The target is a cupin from Roseburia, with this sequence: MSTLKNLPTEKAQPLDHLIDIREHQVVSMSLSNSDHVRMTMLAFADGEDVREEEYPGDTMYVLLDGEAYIYTKDQNYLLQKGETLMIPEGISHGVKGNGAFKLMQITVTG

The starting nanobody, numbered sequentially like the target rather than by an antibody scheme, is: QVQLVESGGGLVQPGRSLRLSCAASGYAFILYSAAWYRQAPGKQRELVASIHTFDKTKYADSVKGRFTISRDNGKNTVYLQMNSLKPEDTAVYYCNVGKDHYWGQGTQVTVSS

Structure prediction before any mutation:
Amino acid sequence: MSTLKNLPTEKAQPLDHLIDIREHQVVSMSLSNSDHVRMTMLAFADGEDVREEEYPGDTMYVLLDGEAYIYTKDQNYLLQKGETLMIPEGISHGVKGNGAFKLMQITVTG
Amino acid sequence: QVQLVESGGGLVQPGRSLRLSCAASGYAFILYSAAWYRQAPGKQRELVASIHTFDKTKYADSVKGRFTISRDNGKNTVYLQMNSLKPEDTAVYYCNVGKDHYWGQGTQVTVSS
């Protein structure tokens, strides 16, 4: 069984086409099967968010579609399509959109 | 909004088992930690078990080896398998998602002869 899943193996596709936004919900798709790396693709309807959480490793975000903010206690970072931001282990942060958006979250533990 | 619905509590004899379930709705469940807490009458609420976003678990010493927390991200559900129940496990058990963000209303577990 592969350590990556739900990714194309026979025809290249745009990454953000692998998941669709659905009204009034957050859709998630796990891309990994690993004890050390969690890769999750998410699609957020307008108004959906992730409230503050801490992760057990450095966490990288890639904005795939739309606009979103990553916020900590002290900072608010706007991400536009194609942009990335890393939040170090132990720093509590949340994610909220300006409208619907698609996001990849990658957490790597040591 | 976000709702947590607990089930599986009840009255059981010592030595028996119960499985608690907590179903979550309408949000990015996979991105949150989840936990079970309990509160006995006159006691402070205490952590029983937690499961992090990487499925790493923690257990209170009093339940290690007897209780198992697990989650099914496809069903947005967290479980607590409680084996070898003892009278001191009697409490209201609360589902928690996202540390202190979301709480269920609690389900009573009573262990007595």

All structures and binding outcomes here are predictions, with no experimental measurements behind them.

With Gly26Thr, Ala28Arg and Tyr102Trp in place, predicted binding is far weaker than for the starting nanobody. In the parent sequence, Gly26 and Ala28 of CDR1 respectively graze target Glu48 and rest on target Val26, while Tyr102 of CDR3 lies against target Arg51. All three replacements are larger, so crowding is plausible, but the mutant has no reliable pose to inspect.

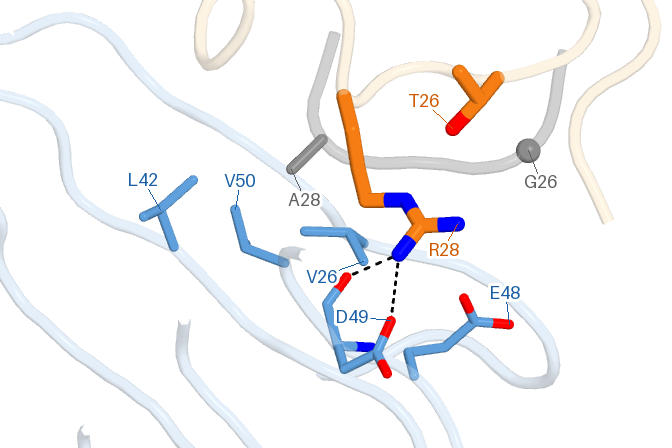
Ala28Arg and Gly26Thr near target Val26, Glu48 and Val50, with old side chains gray, new ones orange and target residues blue. These views use one predicted model apiece and draw its polar contacts as dashes; the text follows the consensus of the predictions, so the two can differ.

Predicted affinity following Ala28Val alone turns out about the same. Valine rests on target Val26 just as alanine does. Binder His52 and Lys56 pick up contacts with target Glu53 and Pro56, respectively, to no clear benefit, and the parent sequence stays.

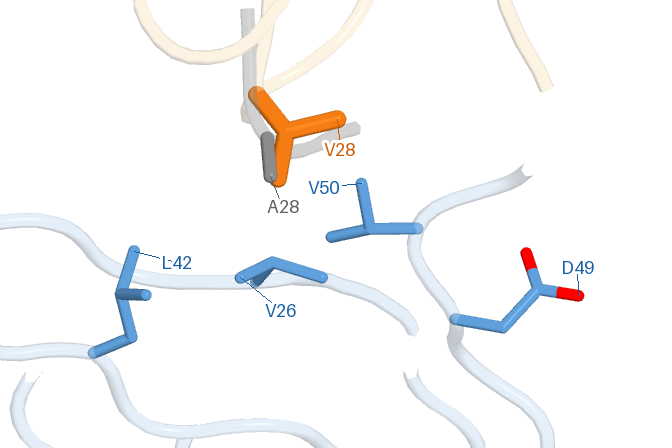
Ala28Val beside target Val26 and Val50.

Together, Ile30His, Lys99Arg and His101Asn render the binder more potent in the model. In CDR1, Ile30 only brushes the target, whereas histidine hydrogen-bonds to target Ser28 and, through the backbone, to Arg38. In CDR3, Arg99 keeps the salt bridge to target Glu54 and adds one to Glu53. Asn101 retains the hydrogen bond to the target's Glu52 backbone but loses packing there. The added polar bonds may explain the gain, though no edit is isolated. This mutant becomes the parent sequence.

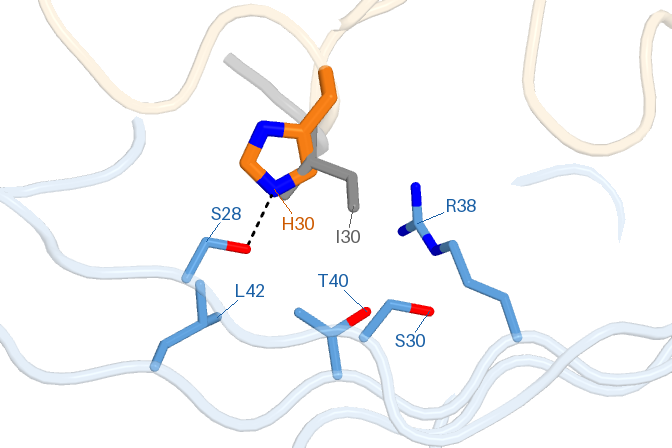
Ile30His near target Ser28, Arg38 and Thr40.

According to the prediction, Asp55Gly makes the binder worse at holding the target. Neither residue at this CDR2 position touches the target steadily. Nearby, however, binder His52 loses its hold on target Glu53, Glu54 and Tyr55, although binder Thr53 gains contacts. Glycine's flexibility may let the loop rearrange, so even a residue without contacts can matter.

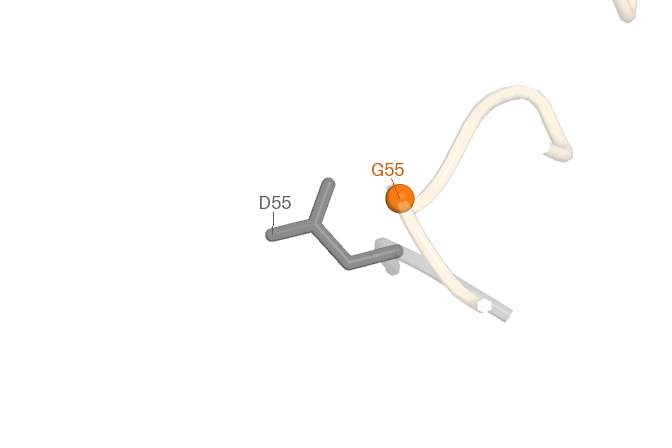
Asp55Gly, with no target residue close enough to be drawn.

For Phe54Leu, Gly98Asn and Asn101Asp, the predicted outcome is a large loss of affinity, with no dependable pose. Phe54 of CDR2 normally nestles among target Asp35, His36, Val37, Arg38, Pro56, Thr107 and Thr109, and leucine may cover that patch poorly. In CDR3, Asn98 adds bulk where glycine skims target Glu52 and Glu53, and Asp101 brings negative charge near those glutamates.

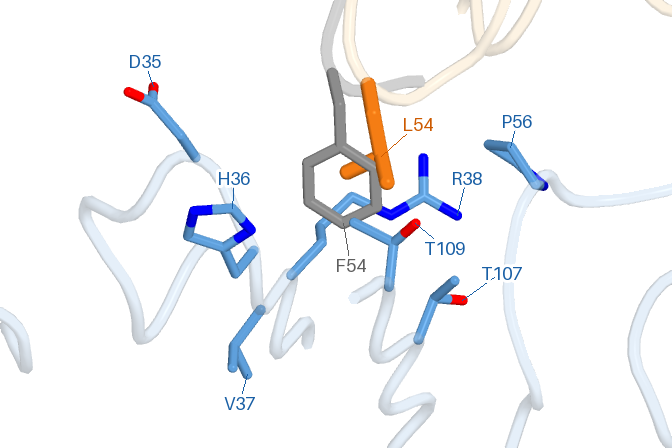
Phe54Leu overlaid on the parent's pose, among target His36, Arg38, Pro56 and Thr107.

With Leu31Phe, Tyr32His and Tyr102Glu in place, modelled binding is much weaker and the pose uncertain. In the parent's CDR1, Leu31 sits against target Leu42 and Val50, and Tyr32 lies on Val50 and Arg51, hydrogen-bonding to the Arg51 backbone. Tyr102 also packs and hydrogen-bonds with that arginine. Glutamate could pair with its charge, but the combination probably sacrifices too much close fit.

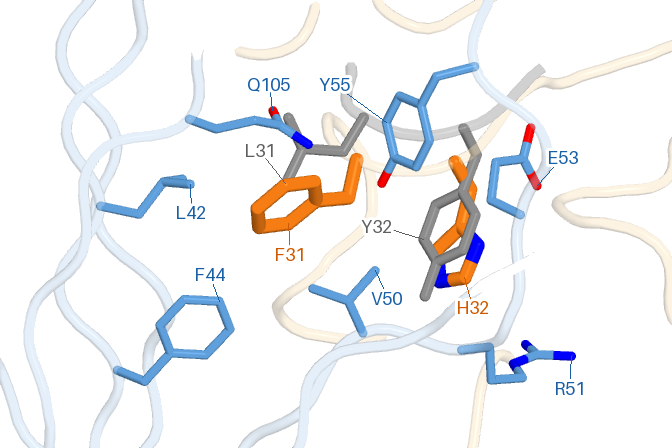
Leu31Phe and Tyr32His near target Leu42, Val50 and Arg51.

Computed affinity following Tyr32Glu, Ser33Glu and His52Trp turns out far lower, and no convincing complex forms. Ser33 of CDR1 normally hydrogen-bonds to target Glu53, so two new glutamates here would face a like charge. Tryptophan may also crowd target Glu53 through Pro56, the stretch on which His52 rests.

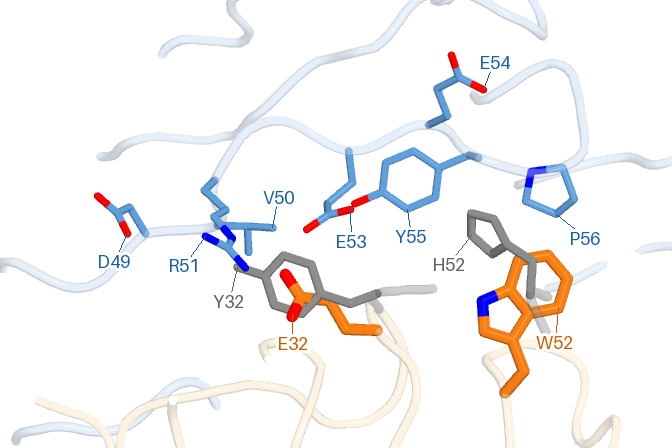
Tyr32Glu and His52Trp along target Val50, Arg51, Glu53 and Glu54.

Tyr27Phe, Tyr32Ser and Arg99Lys render the binder much less potent in the prediction, with no settled pose. Phenylalanine keeps the ring that CDR1 lays on target Gln25 and Val26, and lysine keeps the charge facing target Glu53 and Glu54. Serine removes the ring covering target Val50 and Arg51, making it the likeliest, though unproven, cause.

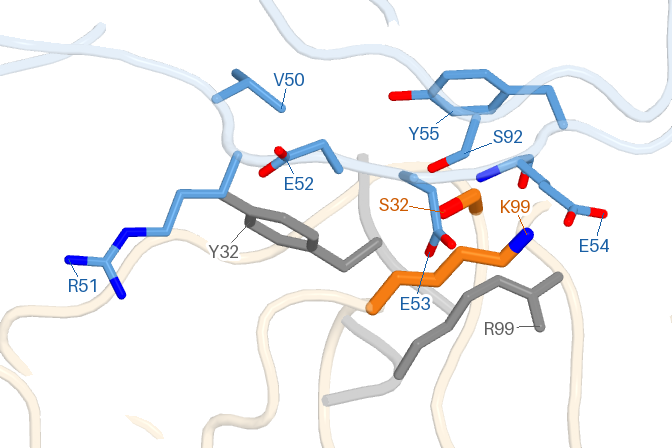
Arg99Lys and Tyr32Ser overlaid on the parent's pose, near target Arg51, Glu53 and Glu54.

The prediction is that Gly98Val, Asn101Arg and Tyr102Trp make the binder far worse at holding the target. No trustworthy pose emerges. Each edit enlarges a CDR3 residue beside target Arg51, Glu52 or Glu53, possibly disturbing the hydrogen bonds made by Asn101 and Tyr102. The new arginine may also be repelled by target Arg51.

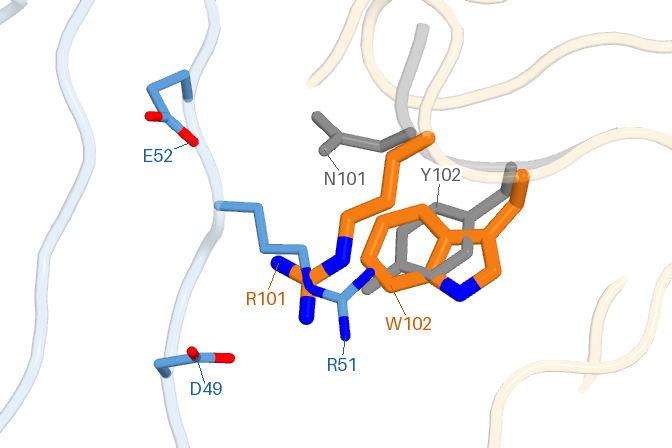
Asn101Arg and Tyr102Trp overlaid on the parent's pose, near target Arg51 and Glu52.

For Phe54Gly, Asn101Tyr and Tyr102Asp, the model gives a steep drop in affinity and no reliable placement. Glycine removes the ring that fills the patch around target Arg38 and Pro56, while CDR3's tyrosine effectively moves one position along beside target Arg51. Either change could be costly.

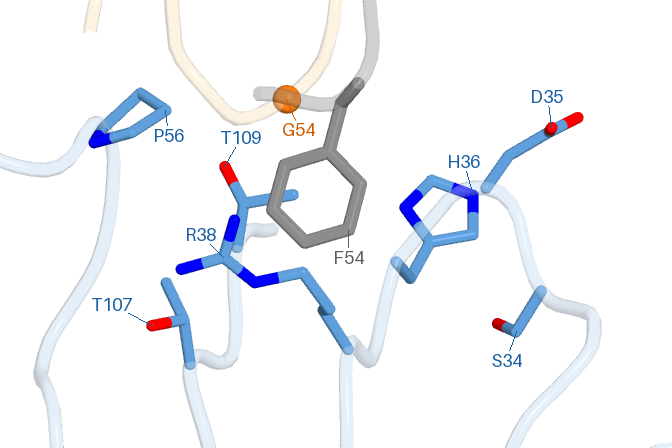
Phe54Gly overlaid on the parent's pose, near target His36, Arg38 and Pro56.

With Tyr27Ile, Tyr32His and Thr53Tyr in place, binding is expected to be far weaker, and the pose is unresolved. Both CDR1 tyrosines give way to smaller residues, which may cover target Val26 and Val50 less well. In CDR2, a large ring replaces the compact threonine lying against target Arg38 and Pro56, where room may be limited.

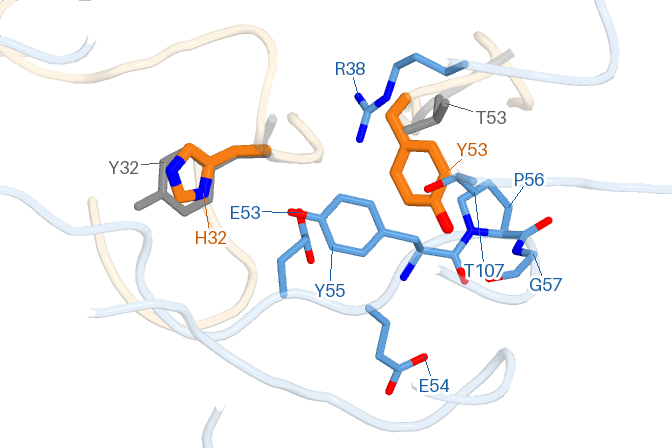
Thr53Tyr and Tyr32His overlaid on the parent's pose, near target Arg38, Glu53 and Pro56.

Predicted affinity following Phe54Trp turns out lower. Tryptophan occupies most of phenylalanine's patch but loses target Asp35. Binder His30 also loses its backbone hydrogen bond to target Arg38, while binder Thr53 gains one and leaves target Pro56. The larger ring seems to shift its neighbors, suggesting that this site prefers phenylalanine's size.

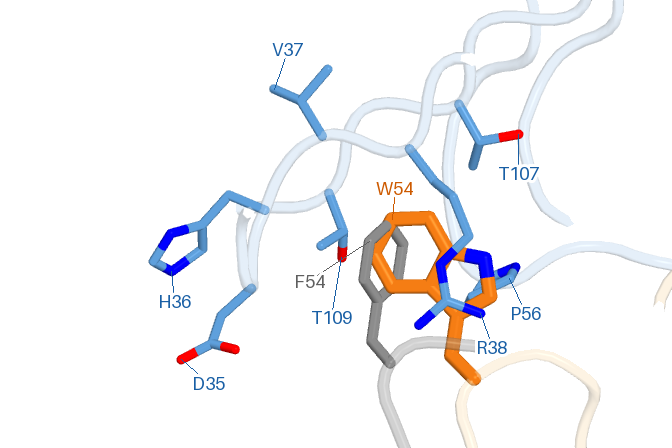
Phe54Trp among target Asp35, His36, Arg38 and Pro56.

Tyr32Lys, Lys56Gly and Asn101His render the binder far less potent by prediction, leaving no credible pose. Lysine replaces a ring with a positive charge beside target Arg51, and glycine removes the CDR2 side chain touching target Pro56 and Thr109. Histidine already fits position 101 in the starting design, so the other two edits are more suspect.

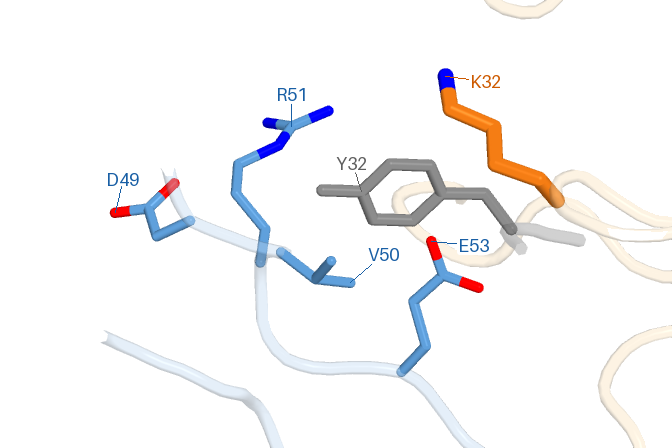
Tyr32Lys beside target Val50, Arg51 and Glu53.

According to the model, Tyr27Leu, Leu31Ile and Phe54Leu make the binder much worse at holding the target, with no well-defined complex. All three replacements are hydrophobic, but two rings disappear, and isoleucine branches differently where Leu31 meets target Leu42 and Val50. Shape apparently matters as well as hydrophobicity.

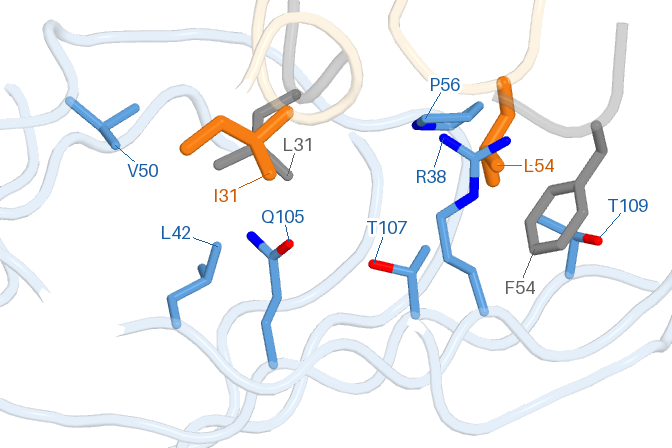
Phe54Leu and Leu31Ile near target Arg38, Leu42, Val50 and Pro56.

For Ala28Val, now made on the parent sequence carrying His30, Arg99 and Asn101, the predicted outcome is a gain of affinity. Here alanine merely grazes target Val50, while valine reaches both Val26 and Val50. Binder Tyr32 also regains packing on target Glu53, and Arg99 adds a hydrogen bond to the target's Glu54 backbone. An edit that was neutral earlier seems to fill a hydrophobic gap in this background, and it is carried forward.

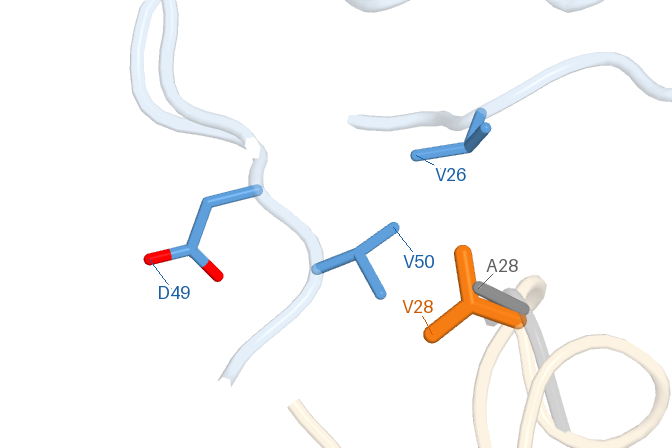
Ala28Val near target Val26, Asp49 and Val50.

With Tyr27Trp, Phe54Val and Asn101Leu in place, computed binding is far weaker and no pose is dependable. Valine is probably too short for the Phe54 patch. Tryptophan adds bulk beside target Gln25 and Val26, and leucine puts a nonpolar side chain by target Arg51 and Glu52. Their separate costs are unknown.

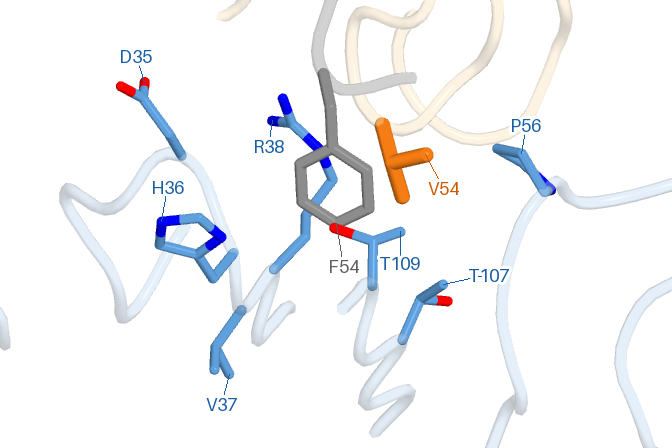
Phe54Val among target His36, Arg38, Pro56 and Thr107.

Predicted affinity following His52Asp, Arg99Lys and Asn101His turns out higher. His101 restores packing on target Glu52 while keeping the hydrogen bond to its backbone. Yet Asp52 keeps only target Pro56 among histidine's partners, and Lys99 merely brushes target Glu53, giving up arginine's salt bridge. The contacts do not readily explain the gain, and all three edits are kept together.

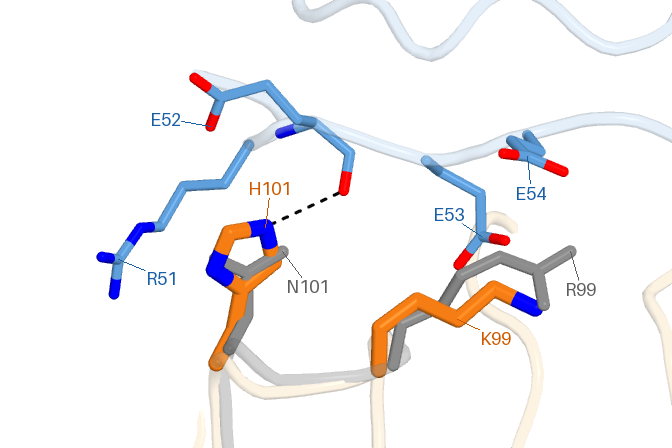
Asn101His and Arg99Lys along target Arg51, Glu52, Glu53 and Glu54.

This last mutant is the best overall, with a confidently modelled interface and far stronger predicted binding than the start. Positions 99 and 101 have reverted, leaving Ala28Val, Ile30His and His52Asp as the net edits.

Its sequence is: QVQLVESGGGLVQPGRSLRLSCAASGYVFHLYSAAWYRQAPGKQRELVASIDTFDKTKYADSVKGRFTISRDNGKNTVYLQMNSLKPEDTAVYYCNVGKDHYWGQGTQVTVSS

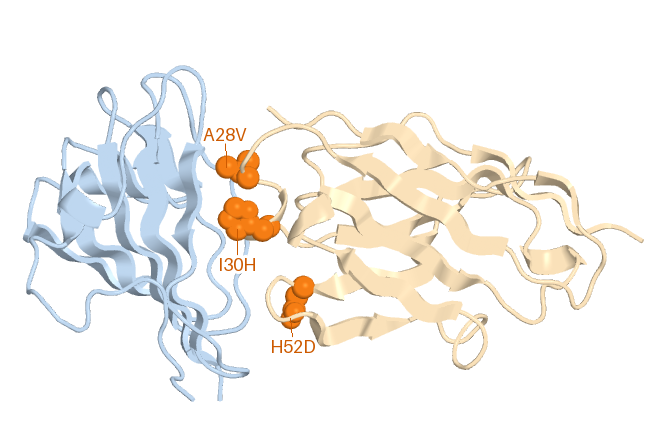
The final complex, target pale blue and binder pale orange, with side chains that differ from the start as orange spheres.

The predictions favor a binder that keeps Phe54 in the patch around target Arg38 and Pro56, and Tyr32 across target Val50 and Arg51. Every mutant replacing either fares worse, although only Phe54Trp is tested alone. CDR1 supplies hydrophobic packing, with Tyr27 and Val28 at target Val26 and Leu31 at target Leu42 and Val50. Compact polar residues supply hydrogen bonds: His30 to target Ser28, Ser33 to Glu53, Thr53 to Arg38 and His101 to the Glu52 backbone. Tyr102 covers target Arg51, while Asp52 is accepted and a salt bridge from position 99 appears dispensable. The predictions argue against glycine at binder position 55 and resizing Phe54 and, less directly, against stripping the interface tyrosines, enlarging several CDR3 residues at once or putting glutamates at binder positions 32 and 33, opposite target Glu53.